# Designing a minibinder for Pal

The target is the bacterial peptidoglycan-associated lipoprotein Pal.

Target sequence: MGTVYFPFNASDLTEEARATLAQNADYLARRPDTKVQIEGHCDNRGSTEYNLALGERRALSVKAYLVKLGVAPDRMEVISYGEERPADPDQSEEAFARNRRAEFKPLSP

Starting binder: GEDEDEDEDEDEDTWILLRVRNAAGEVIRQYALSPRIARRYRRYLRRNRRALFPGQPITITMERRRLR

Folding the sequences together gives this model.
């Protein structure tokens, strides 16, 4: 399942993010017993509390869109990691862009 | 000096699963936090409960977890 990326300080879904989520919804439709955790993540700019809330908004935006595409809400849970689990700990803009993301983790088959 | 750092280093793999549950017991918010940040964020959620969860009874729980 593909990772979704966000612009700085945003939780709105880009066109590219929606295309990735359409593929993820199709994946979940083909595997009706699979449940997933949607992890919200941020780069390390801003306060920890701000980024915890932003990570949550990102993950909720993803869940809401997948529900719109027909994925049952009880198949998805949301968690925010804020800034605490960077995909890339470097301080470049490329690293920040990789960190502003929502990841999918399987919870059951 | 004589002032020792009272904050002990936590286990590097220890983190806190902070959950907010509604009256039905359903998890409505969930956060993965270091222990110090988890305590601070619980306080933030409690202080701002009426603004964040208007008219909604909630329970906040914290569970220690290891990633390995």
């Amino acid at each position: 399942m593909g990772t979704v990326y966000f612009p700085f300080n945003a939780s709105d879904l880009t066109e590219e993010a929606r295309a990735t989520l359409a593929q993820n919804a199709d994946y979940l439709a083909r595997r009706p017993d699979t449940k997933v955790q949607i992890e919200g993540h941020c780069d390390n700019r801003g306060s920890t509390e701000y980024n915890l809330a932003l990570g949550e908004r990102r993950a909720l935006s993803v869940k809401a869109y997948l529900v719109k595409l027909g994925v049952a809400p009880d198949r998805m849970e949301v968690i925010s990691y804020g800034e605490e689990r960077p995909a890339d700990p470097d301080q470049s803009e490329e690293a920040f862009a990789r960190n502003r993301r929502a990841e999918f983790k399987p919870l059951s088959p | 000096g004589e002032d020792e750092d009272e904050d002990e280093d936590e286990d590097e793999d220890t983190w806190i699963l902070l959950r907010v549950r509604n009256a039905a017991g359903e998890v409505i918010r969930q956060y993965a936090l270091s222990p110090r940040i988890a305590r601070r964020y619980r306080r933030y959620l409690r202080r701002n409960r009426r603004a964040l969860f208007p008219g909604q009874p909630i329970t906040i729980t914290m569970e220690r977890r290891r990633l390995r």

All structures here are computer models, and their effects on binding are predicted, not measured.

## Candidate 1

The template, the best design so far, is initially the starting binder. Its Gln30 pairs backbones with Pal's Ser80, hydrogen-bonds to Glu77 and Val78, and touches Ile79. With arginine in place of Gln30, is predicted binding up, down or flat?

Result: Up, making this the template. Arg30 keeps the pairing and forms a salt bridge with Pal's Glu77, the likely gain.

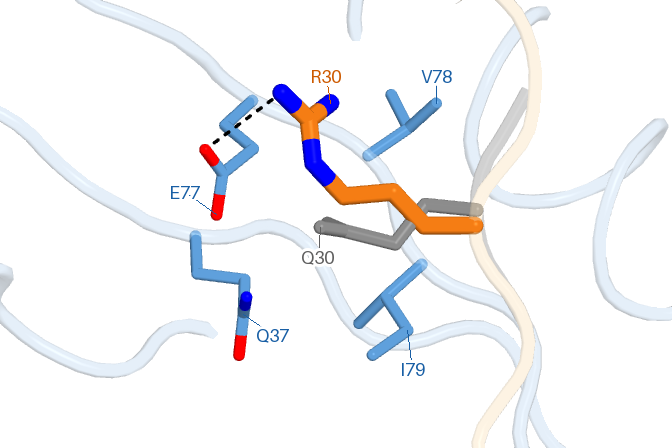
Arginine (orange) in place of Gln30 (gray), beside Pal's Glu77, Val78 and Ile79 (blue). The close-ups each come from a single predicted structure, whose polar contacts are dashed; the text follows the consensus of the predictions, so the two can differ.

## Candidate 2

The template's Arg30 lies against Pal's Glu77 and Ile79. Is tyrosine in place of Arg30 predicted to bind more strongly?

Result: No, far more weakly, with no reliable pose. Losing the salt bridge may contribute.

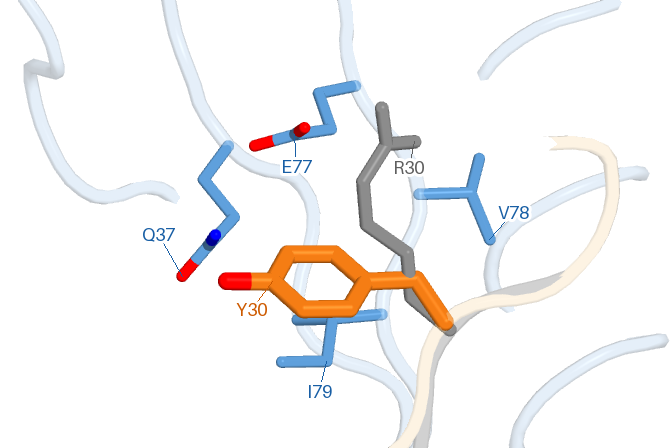
Tyrosine in place of Arg30, near Pal's Glu77 and Ile79.

## Candidate 3

The binder's Ala32, on its second strand, touches Pal's Ile79 and Tyr81 and pairs backbones with Ser80. How does methionine in place of Ala32 affect predicted binding strength?

Result: It increases greatly, and this becomes the template. Met32 has the same partners, but its longer nonpolar chain probably covers them better. The binder's Leu67 also reaches Pal's Tyr81, while its Tyr31 loses a hydrogen bond.

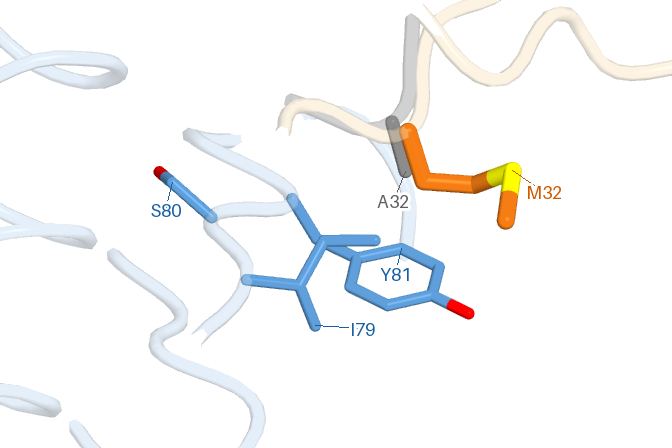
Methionine in place of Ala32, near Pal's Ile79, Ser80 and Tyr81.

## Candidate 4

The binder's Leu33 rests on Pal's helical Leu52. Will Pal be bound less tightly with tyrosine in place of Leu33?

Result: Yes, much less tightly in the prediction, and no convincing pose emerges. The ring may be too bulky here.

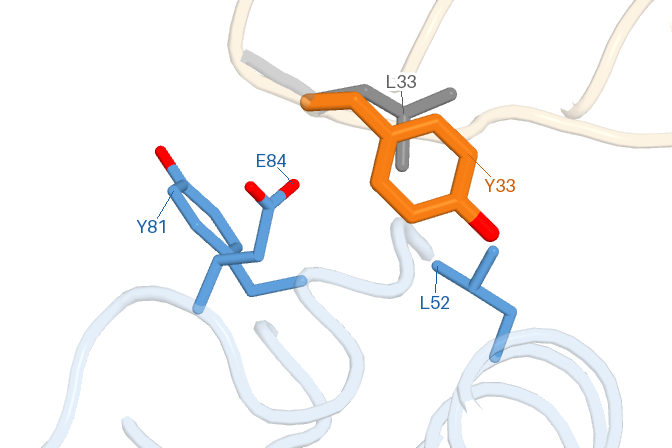
Tyrosine in place of Leu33, overlaid on the template's pose near Pal's Leu52.

## Candidate 5

The binder's Arg29 forms a salt bridge with Pal's Glu56, its Ser34 hydrogen-bonds to Glu84, and its Ile37 touches Thr48 and Glu84. Would serine, lysine and threonine in their respective places mature affinity?

Result: Yes, predicted affinity improves, and all three enter the template. Ser29 hydrogen-bonds to Pal's Glu56, Lys34 lies against Glu84, and Thr37 hydrogen-bonds to Glu84. The binder's Tyr31 regains its bond to Glu56 and its Trp15 meets Tyr81, though its Arg40 loses a salt bridge to Glu49. No single substitution can be credited.

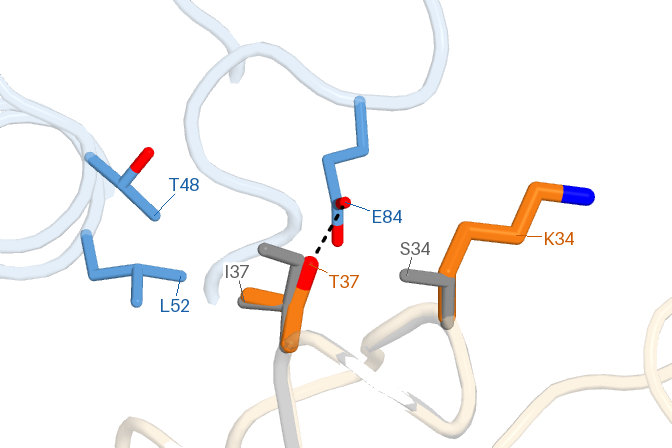
Threonine and lysine in place of Ile37 and Ser34, near Pal's Thr48 and Glu84.

## Candidate 6

The binder's Arg30 offsets the charge of Pal's Glu77. Glutamate in place of Arg30 would impair recognition: true?

Result: True, predicted recognition suffers. Backbone pairing survives, but two negative charges now sit close together and probably repel.

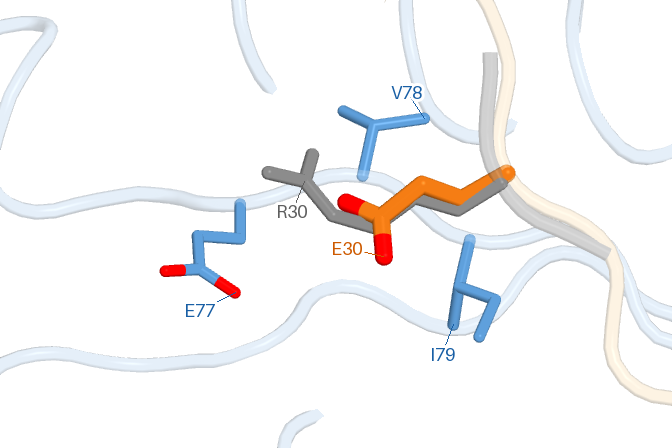
Glutamate in place of Arg30, near Pal's Glu77 and Ile79.

## Candidate 7

The binder's loop residue Lys34 touches Pal's Glu84 and hydrogen-bonds to it through the backbone. With histidine in place of Lys34, is binding up, down or flat?

Result: Predicted to be flat, so the template stands. His34 adds a hydrogen bond to Glu84, but the retained backbone bond may matter more.

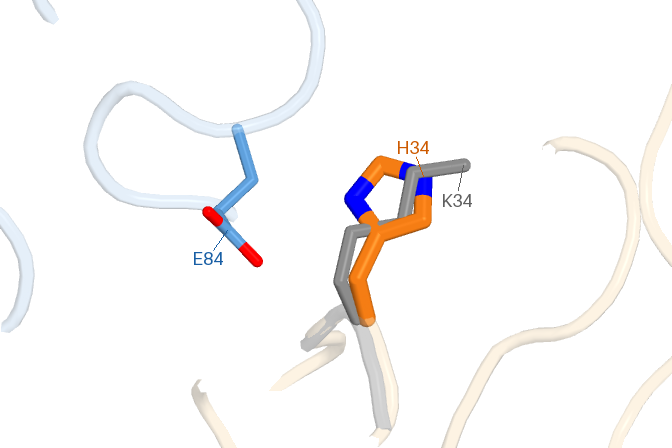
Histidine in place of Lys34, beside Pal's Glu84.

## Candidate 8

The binder's Tyr31 contacts Pal's Leu52, Glu56 and Ser80, hydrogen-bonding to Glu56. Is isoleucine in place of Tyr31 predicted to bind more strongly?

Result: No, far more weakly. Ile31 reaches only Leu52, apparently lacking the necessary length and polar tip. The binder's tail also releases Pal's Arg85.

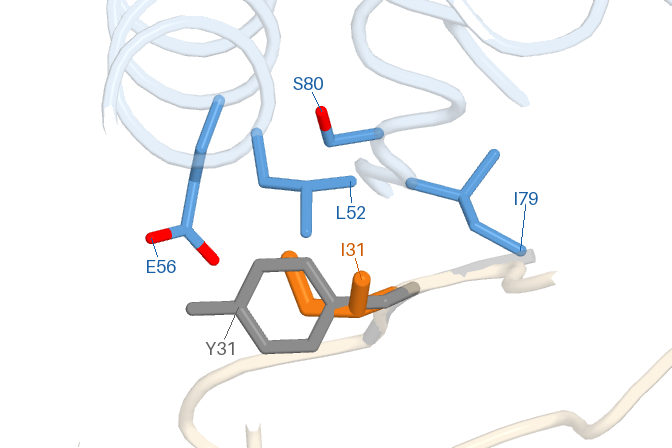
Isoleucine in place of Tyr31, near Pal's Leu52, Glu56 and Ser80.

## Candidate 9

The binder's Leu33 touches Pal's Leu52, its Thr37 bonds to Glu84, and its Leu67 touches Tyr81 and Arg85. What do tryptophan, aspartate and tyrosine in their respective places do to binding strength?

Result: Predicted strength drops sharply, with no dependable pose. Crowding at position 33 or repulsion between Asp37 and Pal's Glu84 could be responsible.

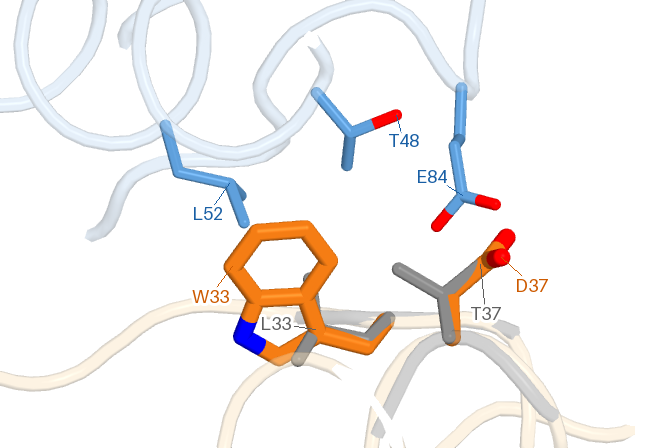
Tryptophan and aspartate in place of Leu33 and Thr37, overlaid on the template's pose near Pal's Leu52 and Glu84.

## Candidate 10

The binder's Leu17 grazes Pal's Ile79, its Tyr44 rests on Glu49, and its Arg68 backbone bonds to Arg85. Will alanine, glutamine and glutamate in their respective places loosen binding?

Result: Yes, the modelled hold is looser. Gln44 still touches Pal's Glu49, which regains its salt bridge with the binder's Arg40. However, Ala17 has no stable contact and Glu68 only brushes Pal's Arg85; either loss may contribute.

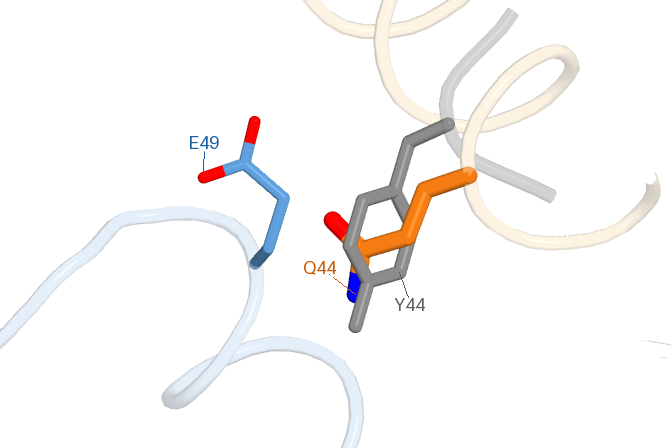
Glutamine in place of Tyr44, beside Pal's Glu49.

## Candidate 11

The binder's Ser29 and Tyr31 hydrogen-bond to Pal's Glu56, and its Met32 covers Ile79 and Tyr81. Would histidine, glutamine and asparagine in their respective places mature affinity?

Result: No, predicted affinity erodes severely, leaving no trustworthy pose. Losing two packing side chains together is a plausible cause.

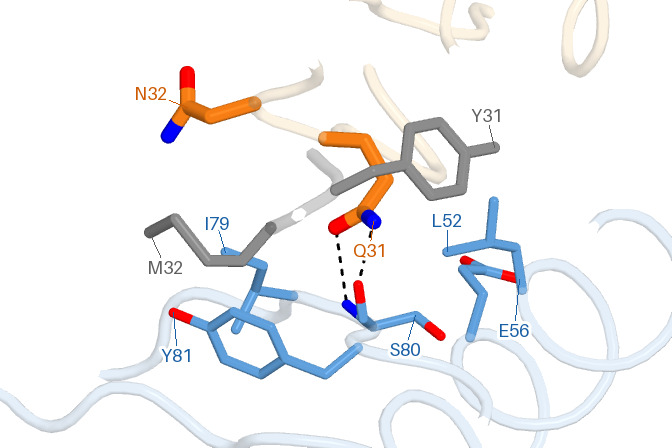
Glutamine and asparagine in place of Tyr31 and Met32, near Pal's Leu52, Glu56, Ile79 and Tyr81.

## Candidate 12

The binder's helical Thr37 nestles against Pal's Glu84 and hydrogen-bonds to it. Histidine in place of Thr37 would impair recognition: true?

Result: True, according to the prediction. His37 keeps a hydrogen bond but packs on Pal's Thr48 instead, and the binder's Leu67 leaves Arg85. The ring may fit less snugly.

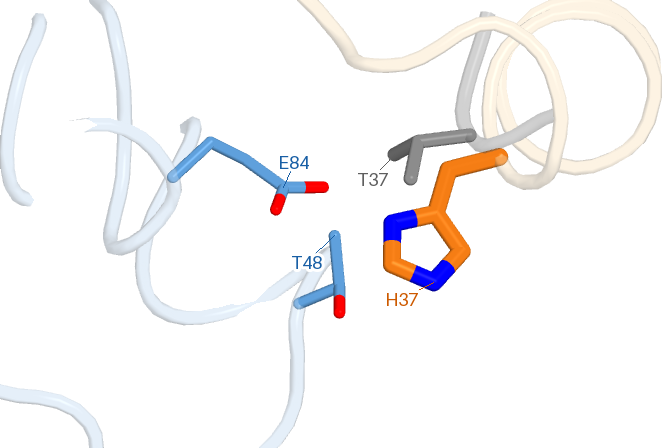
Histidine in place of Thr37, near Pal's Thr48 and Glu84.

## Candidate 13

The binder's Tyr44 leans on Pal's Glu49. With histidine in place of Tyr44, is binding up, down or flat?

Result: Flat, as modelled, so the template stays. His44 makes the same contact, suggesting either ring serves.

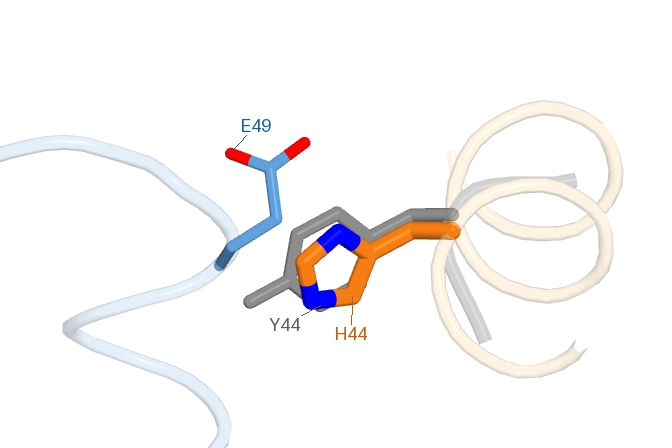
Histidine in place of Tyr44, beside Pal's Glu49.

## Candidate 14

The template's Arg40 only skims Pal's Glu49. Is lysine in place of Arg40 predicted to bind more strongly?

Result: No, it appears comparable and is not kept. Lys40 makes no lasting contact, but there was probably little to lose.

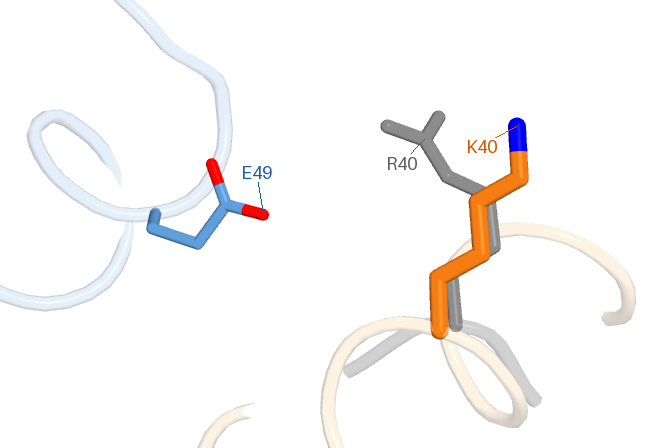
Lysine in place of Arg40, near Pal's Glu49.

## Candidate 15

The binder's Tyr31 spans Pal's Leu52, Glu56 and Ser80. How does threonine in place of Tyr31 affect binding strength?

Result: Predicted strength falls steeply. Thr31 touches only Leu52, its hydroxyl apparently too close to the backbone to reach Glu56. A new backbone bond from the binder's Arg30 to Glu56 does not compensate.

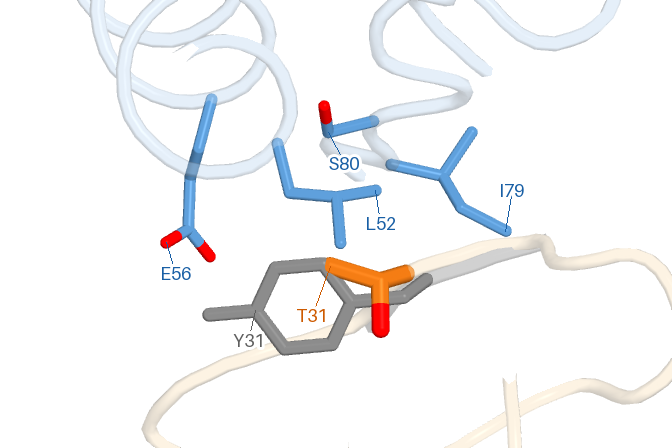
Threonine in place of Tyr31, near Pal's Leu52, Glu56 and Ser80.

## Candidate 16

The binder's Ser29 hydrogen-bonds to Pal's Glu56. Will Pal be bound less tightly with tyrosine in place of Ser29?

Result: Yes, much less tightly in the model. Tyr29 lies against Glu56 without bonding to it, so a polar partner, as serine and arginine provide, seems important.

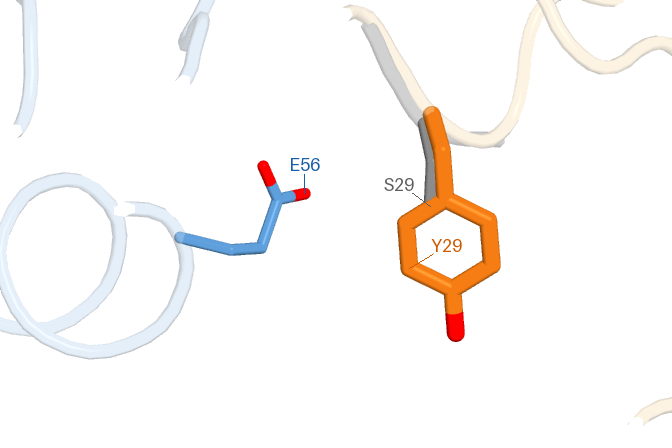
Tyrosine in place of Ser29, beside Pal's Glu56.

## Candidate 17

The binder's Lys34 meets Pal's Glu84 with both backbone and side chain. Would leucine in place of Lys34 mature affinity?

Result: No, predicted affinity stays flat and the template remains. Leu34 preserves both contacts, suggesting that charge is dispensable here.

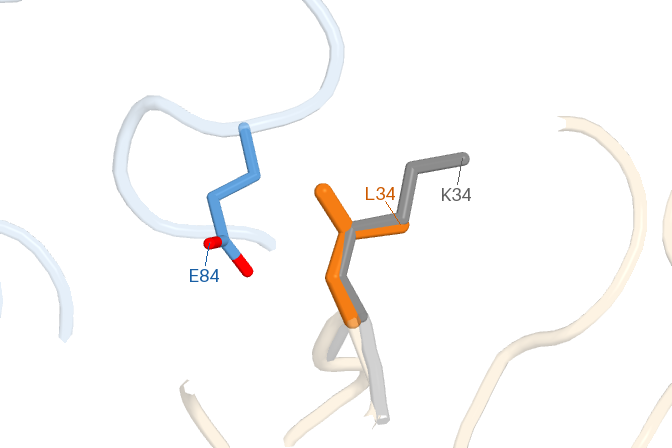
Leucine in place of Lys34, beside Pal's Glu84.

## Candidate 18

The binder's Arg30 forms a salt bridge with Pal's Glu77, its Leu67 touches Tyr81 and Arg85, and its Arg68 backbone bonds to Arg85. Phenylalanine, isoleucine and serine in their respective places would impair recognition: true?

Result: True, predicted recognition declines. Ser68 keeps the backbone bond, but Phe30 packs without a salt bridge and Ile67 makes only glancing contact; both may cost something. The contacts do not explain why tyrosine at position 30 fared so much worse.

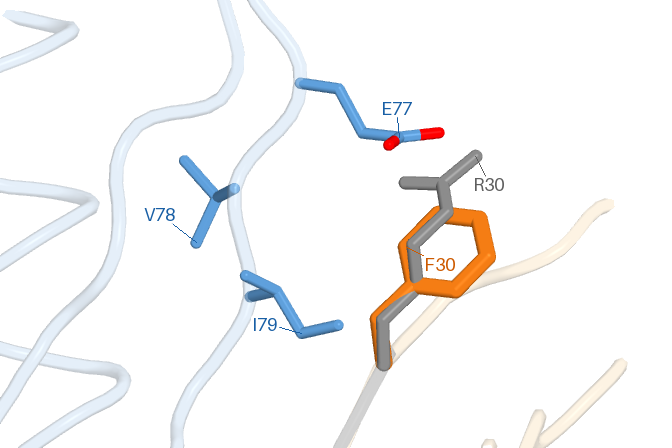
Phenylalanine in place of Arg30, near Pal's Glu77 and Ile79.

## Candidate 19

The binder's Tyr31 spans Pal's Leu52, Glu56 and Ser80, its Tyr41 touches Glu49 and Leu52, and its Tyr44 touches Glu49. With serine, arginine and asparagine in their respective places, is binding up, down or flat?

Result: Far down in the prediction. Arg41 forms a salt bridge with Pal's Glu49, but Ser31 and Asn44 scarcely reach Pal. Lost aromatic packing probably outweighs the gain.

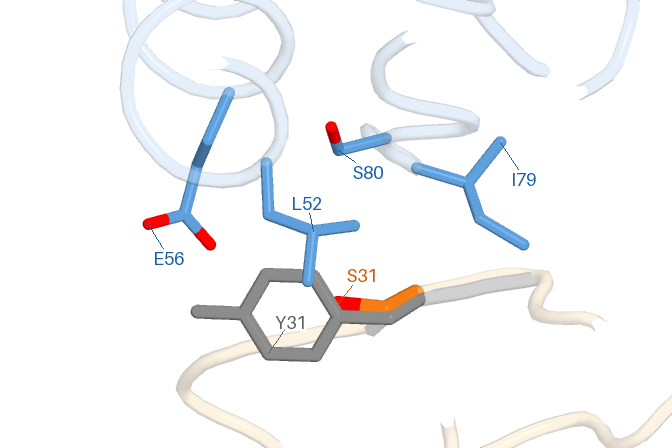
Serine in place of Tyr31, near Pal's Leu52, Glu56 and Ser80.

## The final design

Candidate 5 is the overall best, with a confidently modelled interface and much better predicted binding than the start. It carries Ser29, Arg30, Met32, Lys34 and Thr37.

Final binder: GEDEDEDEDEDEDTWILLRVRNAAGEVISRYMLKPRTARRYRRYLRRNRRALFPGQPITITMERRRLR

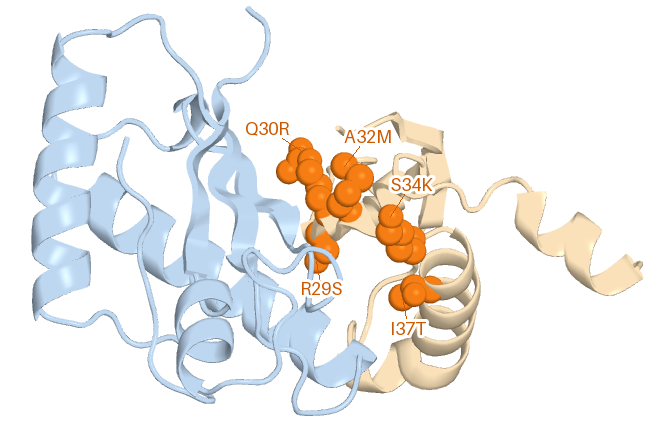
The final complex, with Pal pale blue, the binder pale orange and substituted side chains as orange spheres.

## What Pal wants from a binder

The predictions favor a binder strand that pairs with Pal's Ser80 through positions 30 and 32. They prefer arginine at 30, facing Pal's Glu77, and methionine at 32, covering Ile79 and Tyr81. On the strand's other face, they favor tyrosine at 31 and leucine at 33 against Pal's Leu52, with positions 29 and 31 hydrogen-bonding to Glu56.

Pal's Glu84 suits a backbone bond from binder position 34 and a small polar threonine at 37. The binder's Trp15, Tyr41, Leu67 and Arg68 complete the modelled interface, while positions 34, 40 and 44 tolerate some variation.

The predictions disfavor negative charge at binder position 30, shorter side chains at 31, tyrosine at 29, 30 or 33, and histidine at 37.